Client: Which surface of the large ribosomal subunit protein eL31, from Halobacterium salinarum, does this antibody Fv cover?

Target: SASEFDDRFVTVPLRDVTKVPSHERAGEAMNIIRQHLAKQFAVDEDAVRLDPSINDAVWSEGNNNPPRKLRVHAGSFAEDGETVVEADYEG

Starting design: VH: QVQLVQSGAEVKKPGASVKVSCKAFGYTFTNYAIHWVRQAPGQGLEWVGWIGSPSGITRYAQKFQGRVTMTRDTSISTAYMELSRLRSDDTAVYYCARGSEFLIRSILEYWGQGTMVTVSS VL: DIQMTQSPSSVSASVGDRVTIACQASQYIGYYLNWYQQRPGKAPQLLIYKASKLHSGVPSRFSGSGSGTDFTLTINSLQPEDFATYYCQQGSFGTATFGGGTKLEIK

A model of the two together, with the target as the first chain:
């Protein structure tokens, strides 16, 4: 039978963080990542589980300087009839 | 201290089934996947599949699809691998190993001691 | 399916030598490459994860590098206890595929 697990490498553009005050940019980057993955996998945002490595990558140069894009490894699977997404920082 | 303890050696005839157990200690069992990896005498490591936590989802290598079943009993922190329709080339040491908390990545940090399964007439 | 090609299949070296082992994935796997050491008669032990990160307790003479499809394991200043077989393993896409192994024999 076919695998339940659907995973891929996704590049999330983060340039829209520049539209918020600089001290809010890392938090906004995390929001953008969650929203992007939720859309990509067609799930609610609360079904997206982000590994701490993503947060570490976003905050690595402080609150004001998240990267312009972030490459993540993400996959989905079914849990009790609901689709869940896991994502990890690729590099 | 994380530890995985496996059931003892098995001798089986072709056509039979074997069920190997792996009891986990020292961590929250349902937070991590358990992988099964086998090694035929003198050969390399071959991944068989995993059973993932917290949901108990399974994934098997294509070679074993249809012959392997992985289960667990969370009340006793024990994972099981059952391999059916055994043949002589299934003779191997079968290892369990603890995977990562996230199912999308597989890092096999802790290994059981291995269970020798011998298939012969 | 992802295939992992490991080379060489065996190598002989002397104590103090530097040894490199190569691993190639059949498709892009990012940094999701792990290395294991297996001594005769023992279970494998994690050596390096995510291409270059040393597992706890692993001596600094071991190092890993690479990304994408091409990876290397390097052992500097080879010691007698390093006599073992080494396996690479891809850890992405919800699977775990091992290379064929490299047996390191110490002269």
């Amino acid at each position: 039978s076919a695998s339940e697990f659907d995973d891929r490498f996704v590049t999330v553009p983060l340039r829209d963080v520049t539209k918020v005050p600089s001290h809010e940019r890392a938090g906004e980057a995390m929001n953008i990542i969650r929203q992007h993955l939720a859309k990509q996998f067609a799930v609610d945002e609360d079904a997206v589980r982000l590994d701490p490595s993503i947060n570490d990558a976003v905050w690595s140069e402080g609150n004001n300087n998240p990267p312009r894009k972030l490459r993540v490894h993400a996959g989905s699977f079914a849990e009790d009839g609901e689709t869940v997404v896991e994502a990890d920082y690729e590099g | 201290q994380v530890q995985l303890v496996q059931s003892g050696a098995e001798v089986k005839k072709p056509g039979a089934s074997v069920k190997v157990s792996c009891k986990a200690f020292g961590y929250t069992f349902t937070n991590y996947a358990i992988h099964w990896v086998r090694q035929a005498p003198g050969q390399g490591l071959e991944w068989v599949g995993w059973i993932g936590s917290p949901s108990g989802i399974t994934r098997y290598a294509q070679k074993f699809q249809g012959r392997v079943t992985m289960t667990r009993d969370t009340s006793i922190s024990t994972a099981y691998m059952e391999l059916s329709r055994l043949r002589s080339d299934d003779t191997a040491v079968y290892y369990c190993a603890r995977g990562s908390e996230f199912l999308i990545r597989s890092i096999l940090e802790y290994w059981g001691q291995g269970t020798m399964v011998t298939v012969s007439s | 399916d992802i295939q992992m090609t490991q080379s060489p299949s065996s190598v002989s070296a002397s104590v103090g030598d530097r040894v490199t082992i190569a691993c190639q994935a059949s498709q892009y796997i990012g940094y999701y490459l792990n290395w294991y050491q297996q001594r005769p008669g023992k279970a494998p032990q994690l050596l390096i994860y995510k291409a270059s990160k040393l597992h706890s307790g692993v001596p600094s003479r071991f190092s890993g590098s690479g990304s994408g499809t091409d990876f290397t394991l390097t052992i500097n200043s080879l010691q007698p206890e390093d006599f073992a077989t080494y396996y690479c393993q891809q850890g992405s896409f919800g699977t775990a595929t091992f290379g064929g192994g490299t047996k390191l024999e110490i002269k």

Consultant: Mostly strands, where aromatic Phe5, Phe9 and Phe77 lie among acidic residues such as Asp7, Glu79, Glu86 and Asp88. Binder residues carry H: for heavy chain or L: for light; target residues have no prefix. Numbering is sequential along each chain. All structures and outcomes are computed, with no experimental confirmation.

Client: What does H:L103P/L:Y28S/L:G30S/L:F93Y do?

Consultant: It ranks far worse than the start, with no reliable placement on the target. Originally, H:Leu103 in CDR-H3 makes a backbone hydrogen bond to Glu86, and L:Tyr28 touches Phe9 and Glu90. Proline lacks a backbone NH and serine lacks a ring, but no single edit can be blamed.

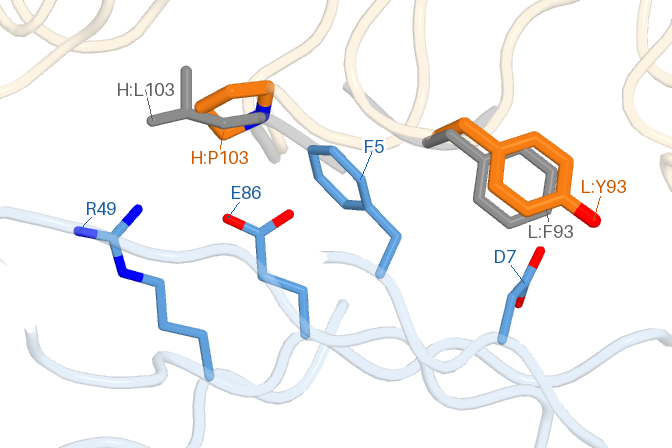
L:F93Y/H:L103P near Phe5, Asp7, Arg49 and Glu86, with old side chains gray, new ones orange and target residues blue. These views use one predicted model apiece and draw its polar contacts as dashes; a bond that most other predictions lack is treated as absent in the text.

Client: And L:Y31H/L:F93R?

Consultant: Predicted binding is stronger, making this the best design so far. In CDR-L1, L:Tyr31 rests against Glu90 and Gly91, whereas histidine hydrogen-bonds to Glu90. In CDR-L3, L:Arg93 gives up Phe9 and a backbone bond to Asp7 but stays against that acid. Either edit may suit the acidic surroundings.

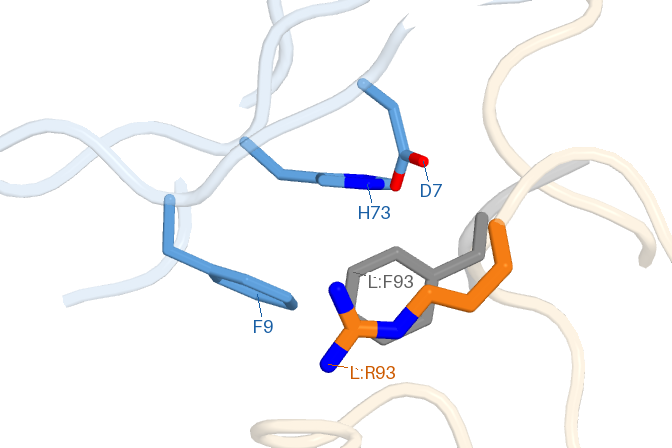
L:F93R beside Asp7, Phe9 and His73.

Client: What about adding H:L103M/L:G30R?

Consultant: The pair is predicted to be severely damaging, leaving no dependable binding geometry. H:Leu103 lies against Phe77 and Glu86, while L:Gly30 only grazes Phe9 and Glu90. Methionine may fit poorly, or arginine may crowd CDR-L1.

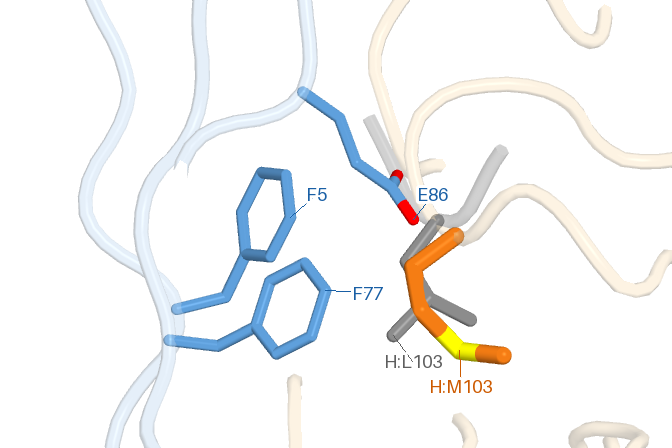
H:L103M with Phe5, Phe77 and Glu86.

Client: How does H:T58L/L:G30R fare?

Consultant: It ranks far worse, again without a trustworthy pose. H:Thr58 in CDR-H2 has no consistent target contact, so suspicion falls on the recurring L:G30R, though it never appears alone.

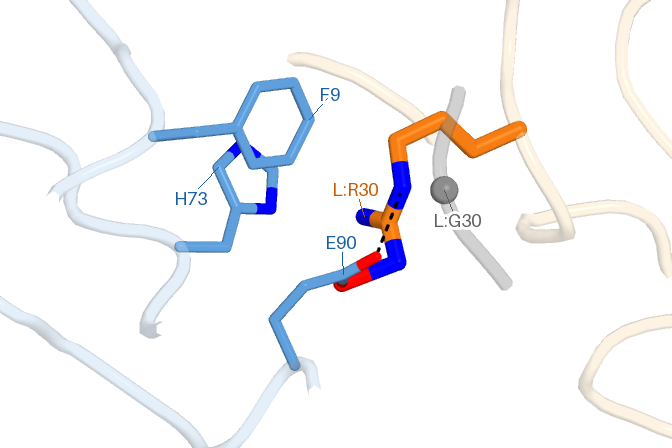
L:G30R near Phe9, His73 and Glu90.

Client: What happens with H:R105P/L:Y28S?

Consultant: This is expected to be a much weaker binder, and its placement is uncertain. The edits remove the CDR-H3 arginine that forms salt bridges with Asp51 and Asp88, and the CDR-L1 tyrosine that meets Phe9 and hydrogen-bonds to Arg71. Either loss could matter.

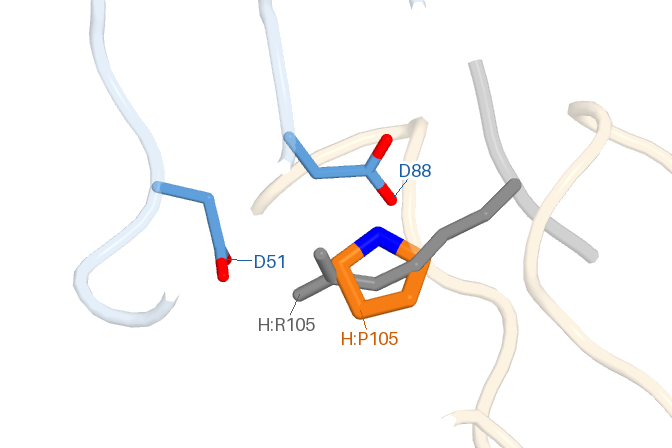
H:R105P with Asp51 and Asp88.

Client: And H:F102Y/H:L103H, both in CDR-H3?

Consultant: Predicted binding is weaker. H:Tyr102 keeps phenylalanine's contacts with Arg49, Leu50, Asp51 and Glu86, loses Ala87, and bonds to the Leu50 backbone. H:His103 trades Phe77 for Phe5 and adds a bond to Glu86. The extra hydrogen bonds may not repay the cost of burying polar groups.

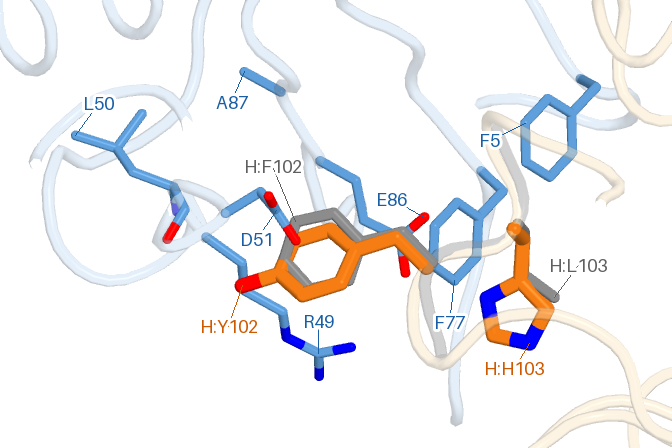
H:F102Y/H:L103H among Phe5, Arg49, Leu50, Phe77 and Glu86.

Client: What of H:P54R/H:S55Y, in CDR-H2?

Consultant: It ranks slightly better and becomes the best design so far. H:Tyr55 reaches Asp80 as well as Glu79, which serine already touches. H:Pro54 only skims the target and arginine finds no lasting contact, although its charge may suit this acidic patch.

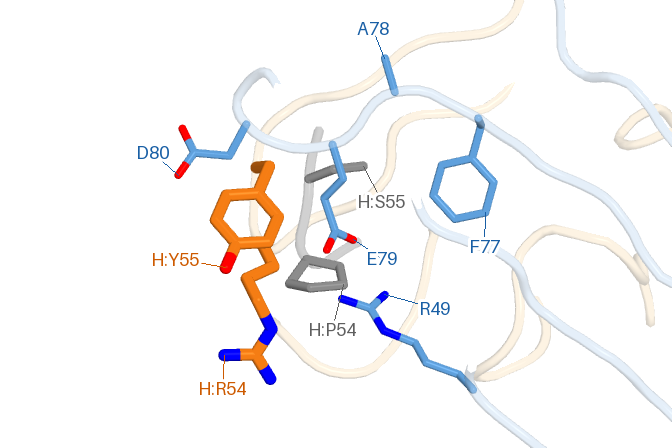
H:P54R/H:S55Y near Arg49, Glu79 and Asp80.

Client: How about H:S53R/H:Y55S/L:S92V/L:R93Y?

Consultant: That design is predicted to bind more tightly and is carried forward. Where serine has no stable contact, H:Arg53 forms salt bridges with Glu79 and Glu86, despite nearby Arg49. H:Ser55 leaves Asp80 but hydrogen-bonds to Glu79. L:Val92 settles against Phe9 and His73, where serine merely brushes His73. L:Tyr93 exchanges arginine's salt bridge to Asp7 for a backbone bond and adds Phe9. Both charge pairing and nonpolar burial plausibly contribute.

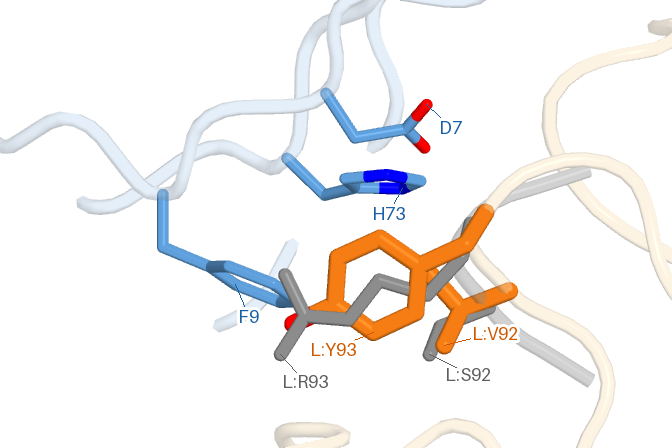
L:S92V/L:R93Y beside Asp7, Phe9 and His73.

Client: What does H:L103Y/L:Y32Q give?

Consultant: A design predicted to bind more weakly. H:Tyr103 retains leucine's contacts and bonds to Glu79, but H:Arg53 loses its salt bridge there. In CDR-L1, L:Gln32 bonds to Glu90 in place of tyrosine's bonds to His73 and Asp88. Either exchange may be a poor one.

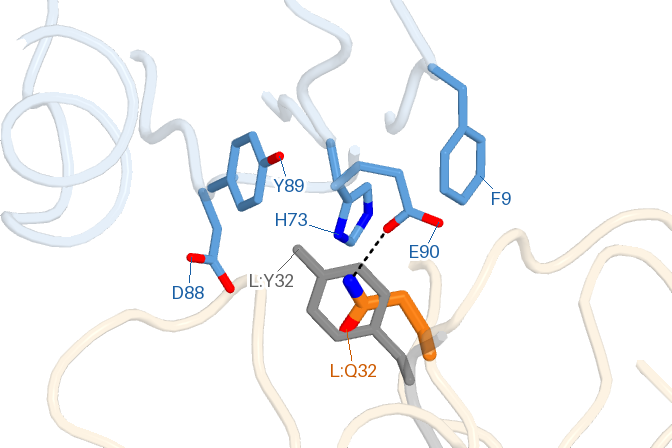
L:Y32Q among Phe9, His73, Asp88 and Glu90.

Client: And H:L103I/L:V92S?

Consultant: It ranks far worse. Like leucine, H:Ile103 touches Phe5 and Phe77 and bonds to Glu86, while L:Ser92 largely gives up valine's contact with Phe9 and His73. That suggests the valine matters, though isoleucine's branching near the backbone could also strain CDR-H3.

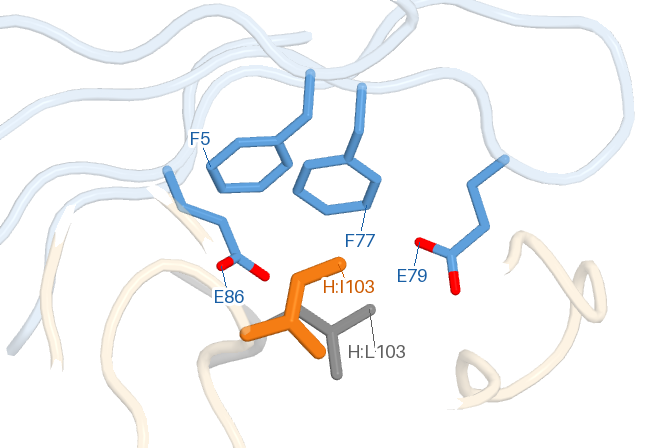
H:L103I with Phe5, Phe77, Glu79 and Glu86.

Client: How does H:R105P/L:Y28S behave on this background?

Consultant: Predicted binding is again much weaker. This time a pose is available: H:Pro105 touches Asp88 but forms neither salt bridge, and L:Ser28 loses Phe9 and Arg71. The cost of each edit remains unresolved.

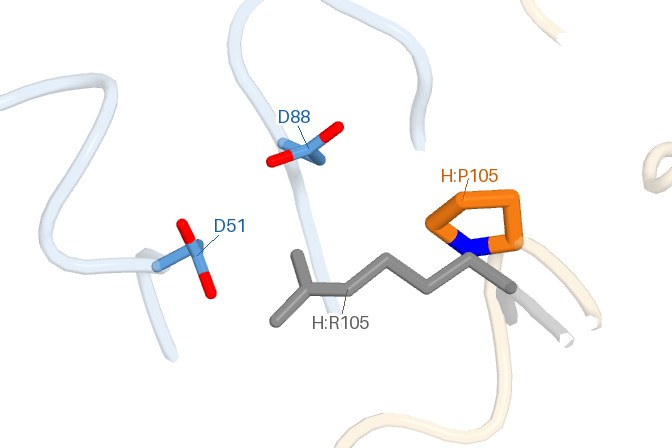
H:R105P beside Asp51 and Asp88.

Client: What about H:R54S/H:S55G?

Consultant: The pair is predicted to be advantageous and gives the best design so far. H:Ser54 hydrogen-bonds to Asp80, whereas arginine has no regular partner. H:Gly55 drops serine's bond to Glu79, but its flexibility may help CDR-H2 settle.

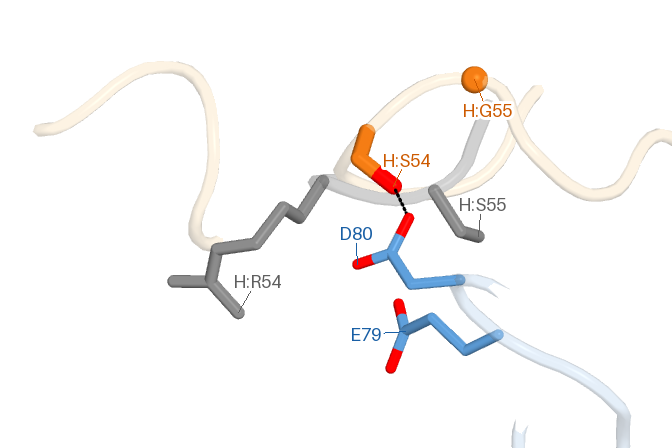
H:R54S/H:S55G near Glu79 and Asp80.

Client: And H:R59Y/H:L103H?

Consultant: It is expected to be a weaker binder. H:Tyr59 in CDR-H2 touches Phe5 just as arginine does. H:His103 keeps Phe77 and adds Phe5 and a bond to Glu86, while H:Arg53 loses both salt bridges. Histidine may compete with that arginine, though its effect is not isolated.

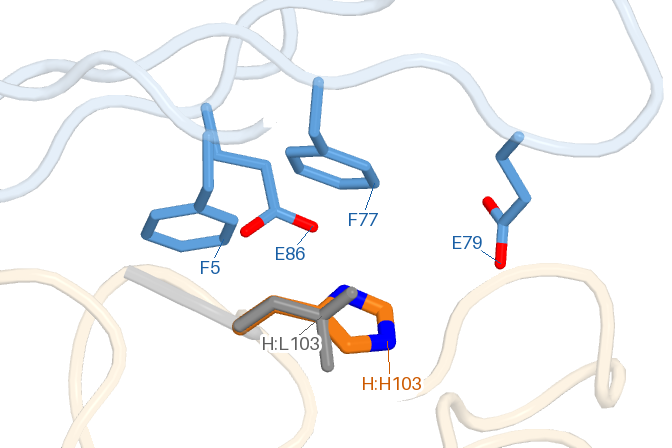
H:L103H among Phe5, Phe77, Glu79 and Glu86.

Client: What comes of H:N31S/L:H31D?

Consultant: It is predicted to be tolerated, ranking about the same, and is not kept. Neither residue at H:31 in CDR-H1 holds a target contact. L:Asp31 loses histidine's hydrogen bonds to Glu90, so those may be dispensable, or offset by gains such as L:Lys50 bonding to the Tyr89 backbone.

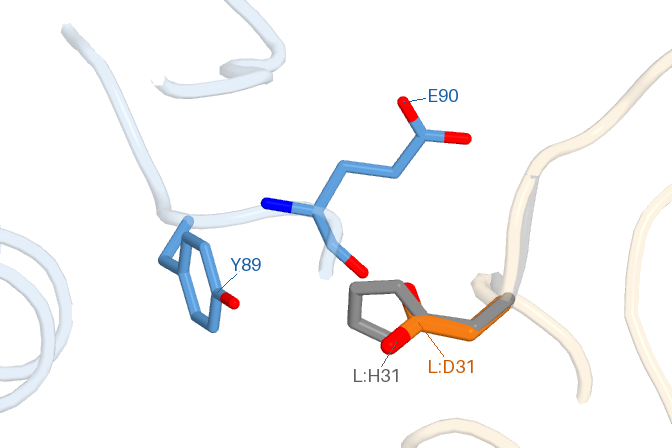
L:H31D beside Tyr89 and Glu90.

Client: How about H:L103I/H:E109A/L:Y28S/L:H31D?

Consultant: Together they are predicted to be strongly damaging. H:Ile103 preserves leucine's contacts, and H:109 in CDR-H3 has no persistent contact either way. L:Ser28 loses Phe9 and Arg71, while L:Asp31 puts negative charge near Glu90. Since L:H31D is tolerated in the previous design, the lost tyrosine and the isoleucine are likelier suspects, without excluding H:E109A.

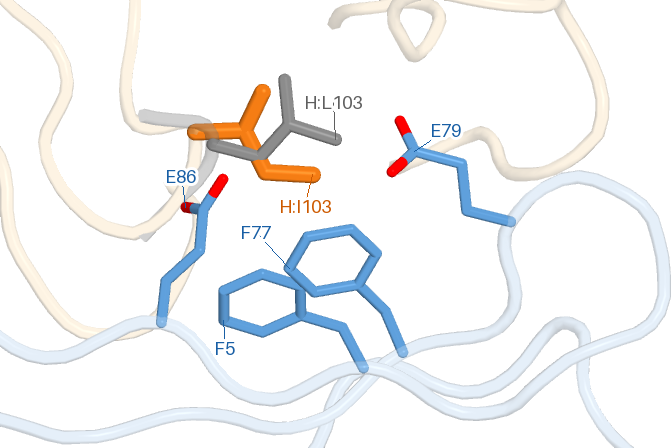
H:L103I near Phe5, Phe77, Glu79 and Glu86.

Client: Which design ranks best overall?

Consultant: The one carrying H:S53R/H:P54S/H:S55G/L:Y31H/L:S92V/L:F93Y relative to the start. It ranks far better than the start, and its interface is confidently predicted.

Best design: VH: QVQLVQSGAEVKKPGASVKVSCKAFGYTFTNYAIHWVRQAPGQGLEWVGWIGRSGGITRYAQKFQGRVTMTRDTSISTAYMELSRLRSDDTAVYYCARGSEFLIRSILEYWGQGTMVTVSS VL: DIQMTQSPSSVSASVGDRVTIACQASQYIGHYLNWYQQRPGKAPQLLIYKASKLHSGVPSRFSGSGSGTDFTLTINSLQPEDFATYYCQQGVYGTATFGGGTKLEIK

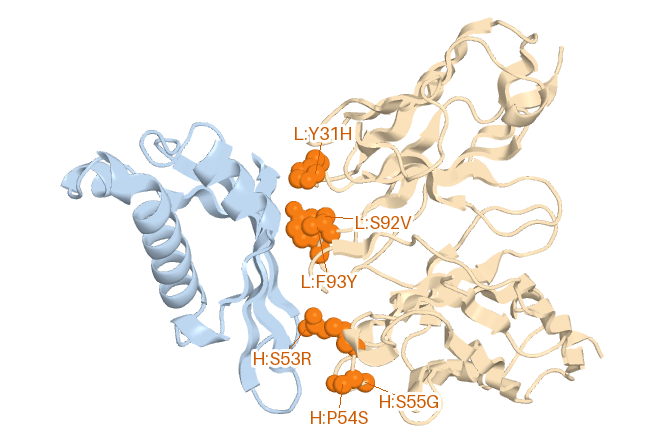
The whole complex, target pale blue and binder pale orange, with side chains that differ from the start as orange spheres.

Client: So what does this target want from a binder?

Consultant: The predictions favor nonpolar contact with its exposed rings, alongside positive charges and hydrogen bonds for its acids. Because the edits come in groups, individual preferences are inferences.

CDR-H3 supplies the core: aromatic H:Phe102 lies across Arg49, Leu50 and Asp51, aliphatic H:Leu103 and H:Ile104 bond to Glu86 through their backbones, and H:Arg105 pairs with Asp51 and Asp88. In CDR-H2, the favored arrangement is H:Arg53 facing Glu79 and Glu86, followed by small residues. In the light chain, L:Tyr28, L:Tyr32, L:Val92 and L:Tyr93 surround Phe9, and L:Lys50 pairs with Asp88, while L:31 appears more permissive.

The predictions disfavor designs that put proline in the CDR-H3 core, replace H:Leu103, place arginine at L:30, or swap L:Tyr28, L:Tyr32 or L:Val92 for smaller polar residues.